# Reading an antibody interface on a rhodanese domain

The binder covers a patch of its target where a partly hydrophobic helix face lies beside polar loops, with charged side chains around the rim. The target is a rhodanese domain-containing protein from Candidatus Cloacimonadota, possibly one domain of a longer chain, and the binder is an antibody Fv. Every structure and outcome here is computed rather than measured, so any verdict on binding is a prediction.

Target sequence: MDREGIINNFTPNEINDYIQTNHNIKDYMIIDLRSPANCRKNRLSNALNINYNDENFEIELEKLDKNRVYLIYCSWDAKSDIASEMMADLGFAKIIRMIGGISAWHKDDFLLEHDE

Starting design: VH: EVQLVESGAEVKKPGASVKVSCKASGYTNRDDVIHWVRQAPGQRLEWMGWISTLYGYTKYSQKFQDRVTITRDTSASTAYMELSSLRSEDTAIYYCARADPGDDFDDYYFPKDEFKYWGQGTLVTVSS VL: QSALTQPASVSGSPGQSITISCTGTSSAVFGDSPVSWFQQHPGKAPKLMLYDMVPFSSGVSSRFSGSKSGNTASLTISGLQAEDEADYYCSSVTPNAIVVFGGGTKLTVL

Numbering runs sequentially along each chain. Binder residues carry the label VH or VL, and unlabelled residues belong to the target.

At the start, CDR-H2 lies against the helix bearing Asp81, Ile82, Glu85, Met86 and Asp89. CDR-H1 meets Tyr52, Asp54 and Glu55, CDR-H3 reaches Asn38 and Ser75, and CDR-L3 contacts Asn9, Arg97 and Ile99. Each round modifies the running best and is compared with it.

## Round 1: VH W50F/Y109D

The pair comes out behind in the prediction. VH Trp50 packs against Ile82, while VH Tyr109 has no consistent partner. The variant cannot be placed reliably on the target. A smaller ring may cover Ile82 less well, or the added charge may disturb an already acidic CDR-H3, but the two effects cannot be separated.

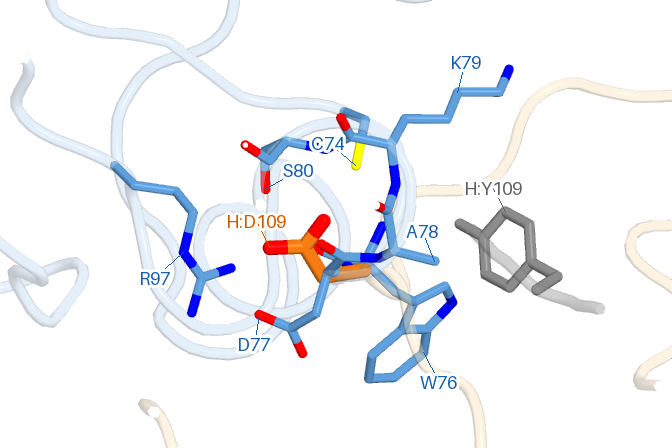
VH Y109D is overlaid on the earlier pose near Trp76, Asp77 and Lys79, with the old side chain gray, the new one orange and target residues blue. The close-ups each come from a single predicted structure, whose polar contacts are dashed; a bond that most other predictions lack is treated as absent in the text.

## Round 2: VH R30F

Phenylalanine here falls behind in the prediction. VH Arg30 hydrogen-bonds to the Asp54 backbone and rests against Glu55, and without it the model finds no dependable pose. An aromatic ring offers neither a hydrogen-bond donor nor a positive charge, which probably makes it a poor partner for this acidic stretch.

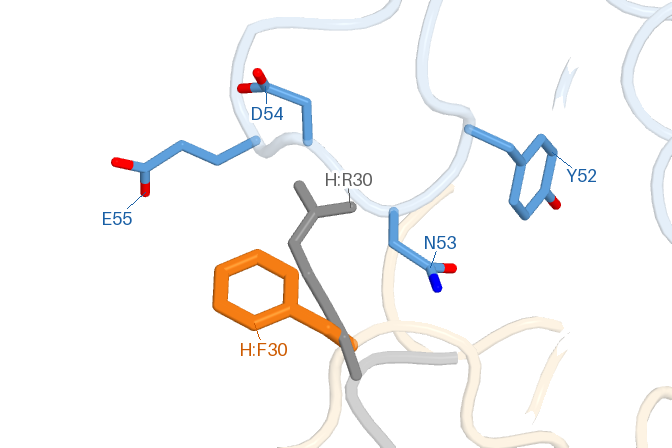
VH R30F is shown with Tyr52, Asn53, Asp54 and Glu55.

## Round 3: VH Y57F with VL D52N

The prediction puts this variant behind. VH Tyr57 lies across Ile82, Glu85, Met86 and Asp89 and hydrogen-bonds to Asp89, whereas VL Asp52 has no stable contact. The variant's placement is uncertain. Losing the tyrosine hydroxyl is a plausible cause, although the VL replacement could also contribute.

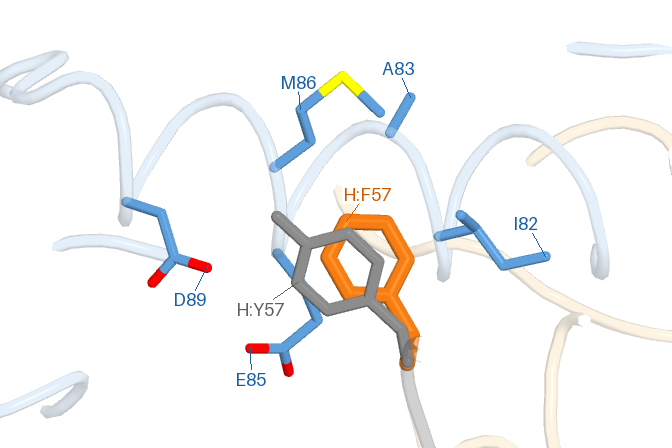
VH Y57F is overlaid on the earlier pose beside Ile82, Glu85, Met86 and Asp89.

## Round 4: VH Y55I

This replacement also trails in the prediction. VH Tyr55 packs against Tyr52 and Met86, and with isoleucine no convincing pose emerges. The shorter, branched side chain may be unable to span both partners as a flat ring does.

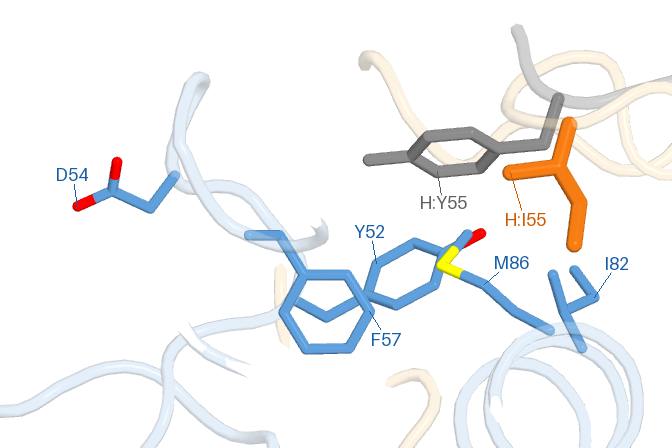
VH Y55I appears among Tyr52, Phe57, Ile82 and Met86.

## Round 5: VH V33L

Leucine comes out far ahead in the prediction and is carried forward. VH Val33 only grazes Ile82, and the longer leucine brushes both Ala78 and Ile82. The pose shifts: VH Asp104 forms a salt bridge with Lys79, VH Phe105 packs against Tyr52 and Ala78, and VL Pro95 loses its backbone hydrogen bond to Arg97. Since the leucine's own contacts are light, the gain probably owes much to this reseating of CDR-H3.

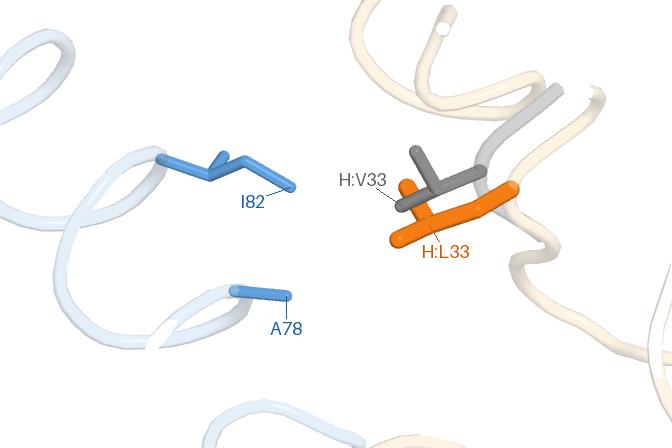
VH V33L is shown with Ala78 and Ile82.

## Round 6: VH G102P

Proline lands behind the running best in the prediction. Neither residue holds a steady contact at this position, so the effect seems indirect. VH Asp103 gains a hydrogen bond to Asn53, but the VH Asp104 salt bridge and the packing of VH Phe105 on Tyr52 disappear. Proline may forbid a backbone shape that glycine allows.

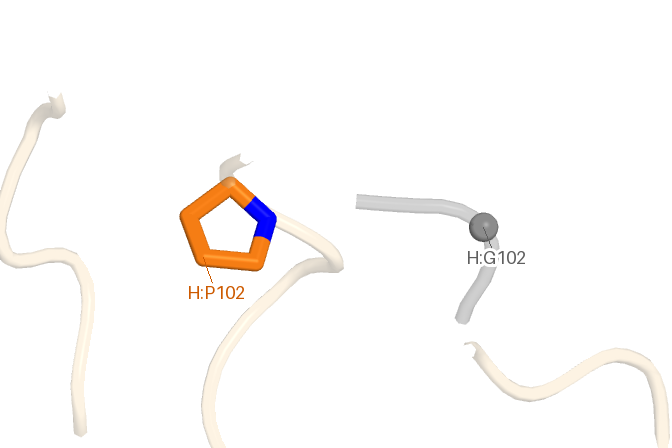
VH G102P is shown with the earlier binder overlaid on the new pose and no target residue close enough to draw.

## Round 7: VH D106V

In the prediction, valine comes out behind. VH Asp106 nestles against the loop running from Cys74 to Lys79, hydrogen-bonding to the backbone of Trp76, Asp77, Ala78 and Lys79. Valine keeps no steady contact, and neighbouring VH Phe105 loses its packing on Ala78. A carboxylate can accept hydrogen bonds from a run of backbone amides, which hydrocarbon cannot do, and this likely explains the loss.

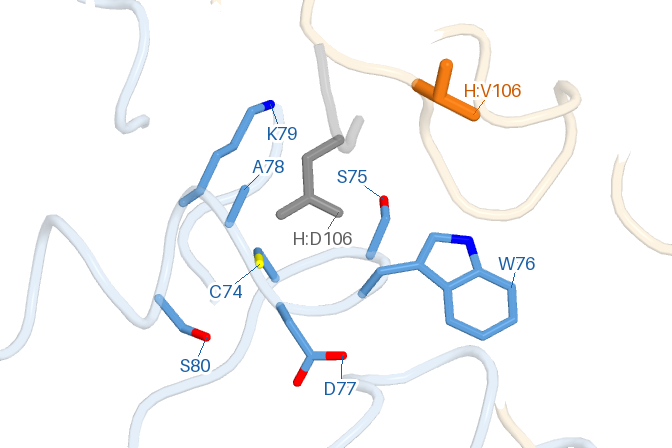
VH D106V is shown against the target segment from Cys74 to Ser80.

## Round 8: VH Y109F

The prediction is about level, so tyrosine stays. VH Tyr109 just brushes Asn42, whereas phenylalanine packs on Ala78 and Lys79 in a shifted pose. VH Asp106 now meets Arg34 and Ser35, while the VH Asp104 salt bridge and the contact of VH Phe105 with Tyr52 are lost. The gains and losses appear to cancel.

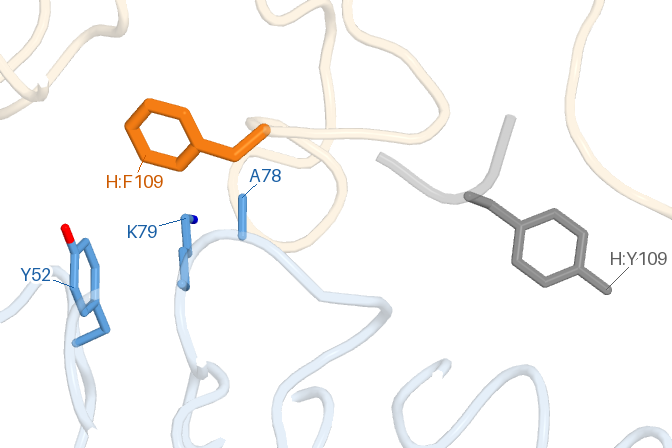
VH Y109F is drawn near Tyr52, Ala78 and Lys79, with the earlier binder overlaid on the new pose.

## Round 9: VH F105I

This variant ends up behind in the prediction. VH Phe105 packs against Tyr52, Ala78, Lys79 and Ile82, and its backbone hydrogen-bonds to Lys79. Isoleucine merely grazes Asn38, and the VH Asp104 salt bridge goes too. In this pose, the patch seems to need the breadth of a ring as well as hydrophobicity.

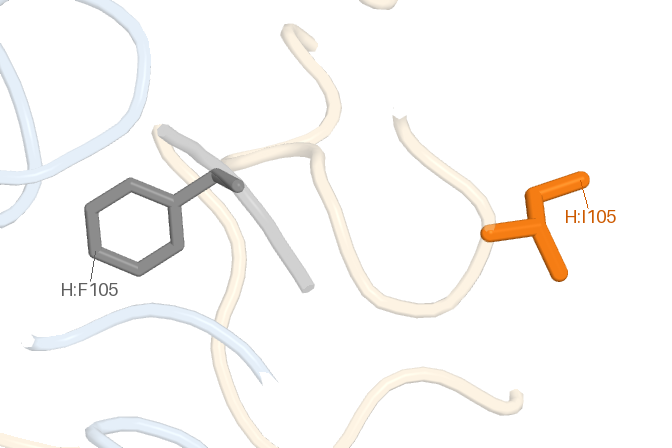
VH F105I is shown with the earlier binder overlaid on the new pose and no target residue within drawing range.

## Round 10: VH P101L

Leucine moves ahead in the prediction and joins VH Leu33 in the running best. VH Pro101 has no regular partner, but leucine packs on Lys79 and makes backbone hydrogen bonds to Asn53 and Lys79. Removing proline frees a backbone amide and loosens the loop, which may permit this fit.

The pose shifts again, bringing VH Asp103 to Ser35 and Asn53 and VH Asp106 to Arg34. The VH Asp104 salt bridge and the packing of VH Phe105 on Tyr52 are lost, so neither is indispensable when other contacts take over.

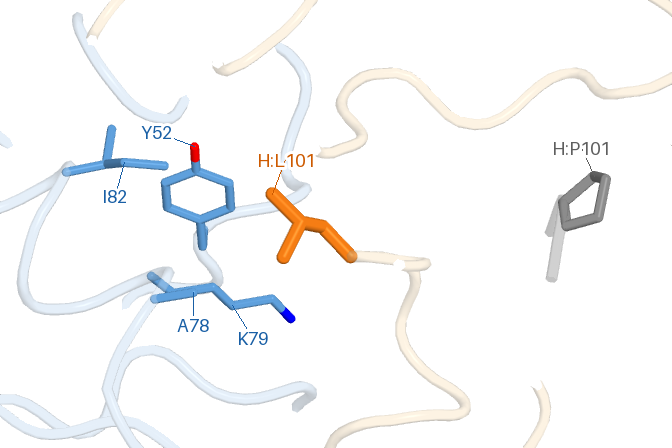
VH P101L is drawn near Tyr52, Ala78, Lys79 and Ile82, with the earlier binder overlaid on the new pose.

## Round 11: VH F110A

Alanine draws level in the prediction and is not adopted. Neither side chain engages the target consistently, which suggests that the ring adds little to this interface.

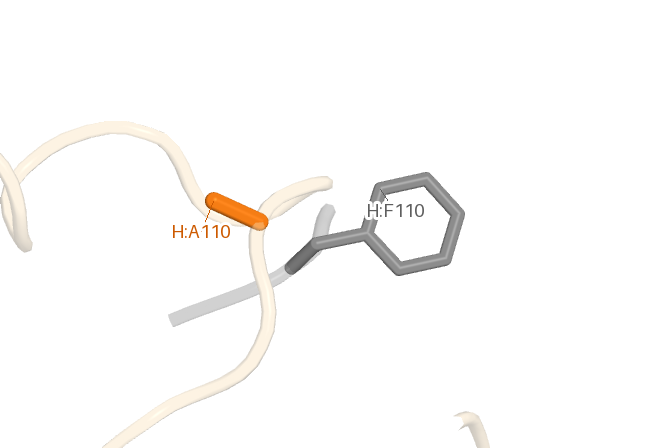
VH F110A is shown with no target residue close enough to draw.

## Round 12: VL P95K

The prediction hardly moves, and proline remains. Both residues pack on Ile99 and hydrogen-bond to Arg97 through their backbone, an interaction that needs no particular side chain. Elsewhere, VH Gly102 and VH Asp104 gain hydrogen bonds while VH Asp106 leaves Arg34, Ser35 and Asn38, apparently an even exchange.

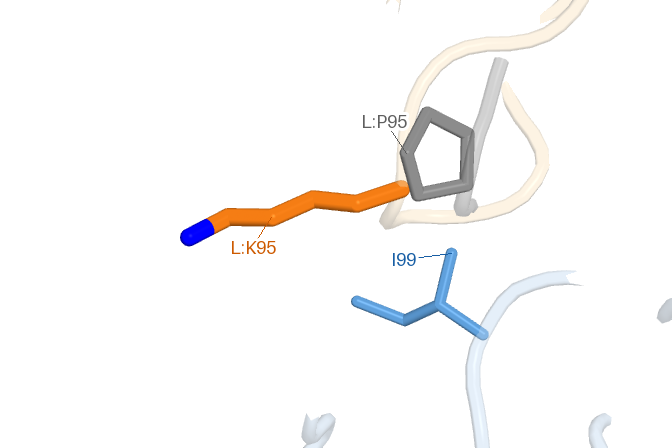
VL P95K is shown next to Ile99.

## Round 13: VH S52Y

Tyrosine comes out far behind in the prediction. The small VH Ser52 sits against Ile82, and the variant yields no trustworthy pose. A bulky ring probably does not fit here and crowds CDR-H2 off the helix.

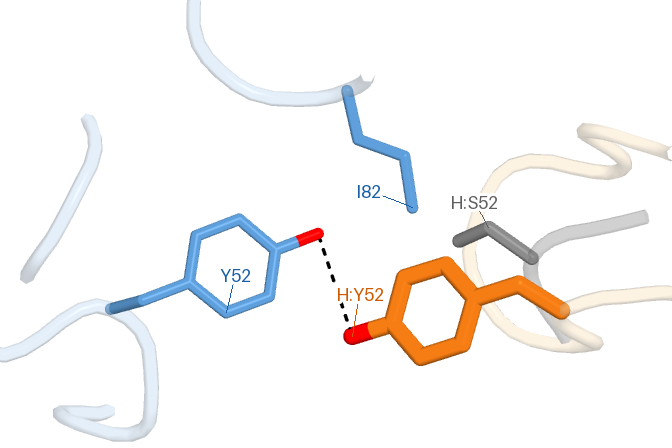
VH S52Y is shown with the target's Tyr52 and Ile82.

## Round 14: VH D106E with VL T94P

Together these finish about even in the prediction, and neither is kept. VH Asp106 now contacts Arg34, Ser35 and Asn38 and forms a salt bridge with Lys79, while glutamate makes only a backbone hydrogen bond to Asn38. VL Thr94 skims Asp77, a touch that proline loses. New contacts between VH Tyr109 and His106 may compensate, but the individual effects are unresolved.

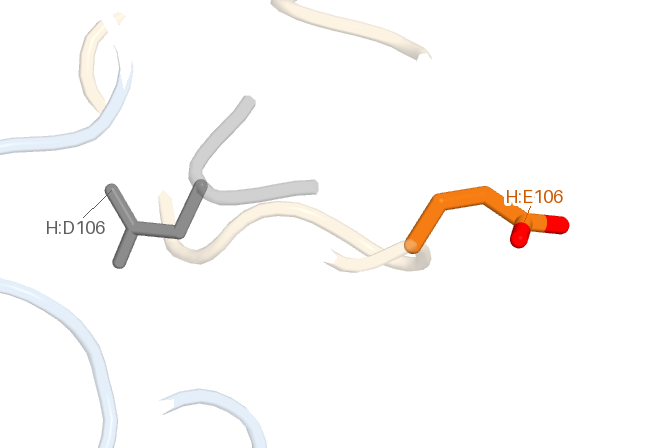
VH D106E is shown with the earlier binder overlaid on the new pose and no target residue near enough to draw.

## Round 15: VH F110A with VL A97V

The combination comes out ahead in the prediction and becomes the running best. VH position 110 still has no steady contact. VL Ala97 only grazes Asp77, whereas valine packs against Asp77, Ala78 and Asp81. Because VH F110A alone made no clear difference on the same design, valine is the likely source of the gain, perhaps by filling a small gap. CDR-H3 also trades contacts as it did in round 12, when that brought no benefit.

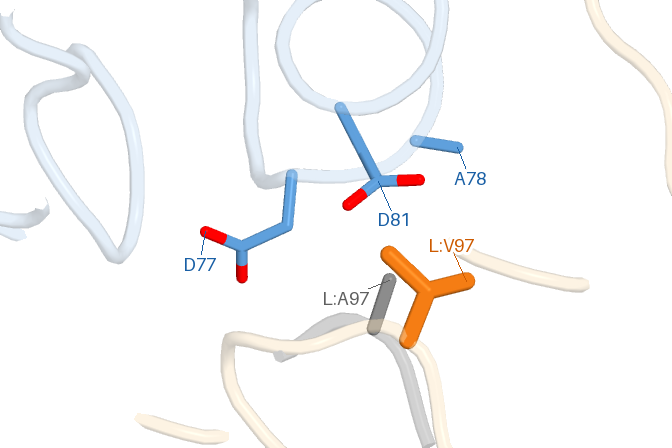
VL A97V is shown with Asp77, Ala78 and Asp81.

## The resulting design

The best design overall carries VH V33L/P101L/F110A and VL A97V. It comes out far ahead of the start in the prediction, with a confidently modelled interface.

Final sequence: VH: EVQLVESGAEVKKPGASVKVSCKASGYTNRDDLIHWVRQAPGQRLEWMGWISTLYGYTKYSQKFQDRVTITRDTSASTAYMELSSLRSEDTAIYYCARADLGDDFDDYYAPKDEFKYWGQGTLVTVSS VL: QSALTQPASVSGSPGQSITISCTGTSSAVFGDSPVSWFQQHPGKAPKLMLYDMVPFSSGVSSRFSGSKSGNTASLTISGLQAEDEADYYCSSVTPNVIVVFGGGTKLTVL

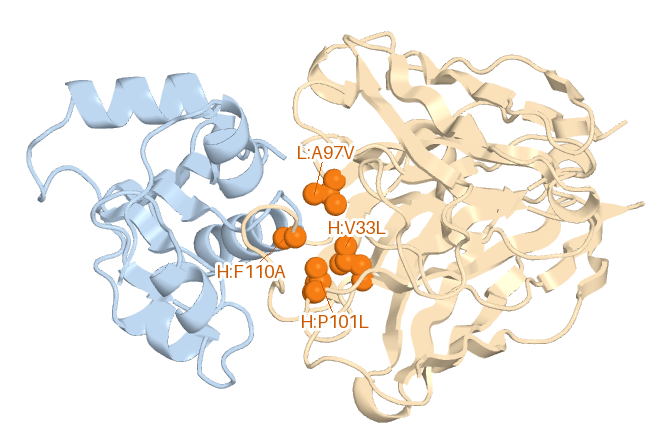
The whole final complex shows the target in pale blue, the binder in pale orange and the side chains that differ from the start as orange spheres.

## What this target wants from a binder

The predictions favor aromatic cover around Ile82 and Met86, supplied by VH Trp50, Tyr55 and Tyr57, with a small residue at VH position 52. VH Trp50 and Tyr57 were changed only in pairs, so their case is less direct. The modelled gains come with modest aliphatic side chains near Ala78 and Lys79: leucine at VH positions 33 and 101, and valine at VL position 97.

Around this core, the models pair polar groups with polar surface. VH Arg30 lies by Glu55, VH Asp31 meets Tyr52, and VH Lys59 pairs with Asp81. Glycine at VH position 102 and aspartates at 103, 104 and 107 engage Lys79, Asn53, Ser75 and Arg34, respectively, while VL Asp52 pairs with Lys107. VH Phe105 and Asp106 matter in an earlier pose but are not among the final contacts, so their roles seem to depend on how CDR-H3 sits.

The predictions argue against bulk at VH position 52, proline at 102, isoleucine in place of the rings at 55 and 105, and the hydrophobic replacements tried at 30 and 106.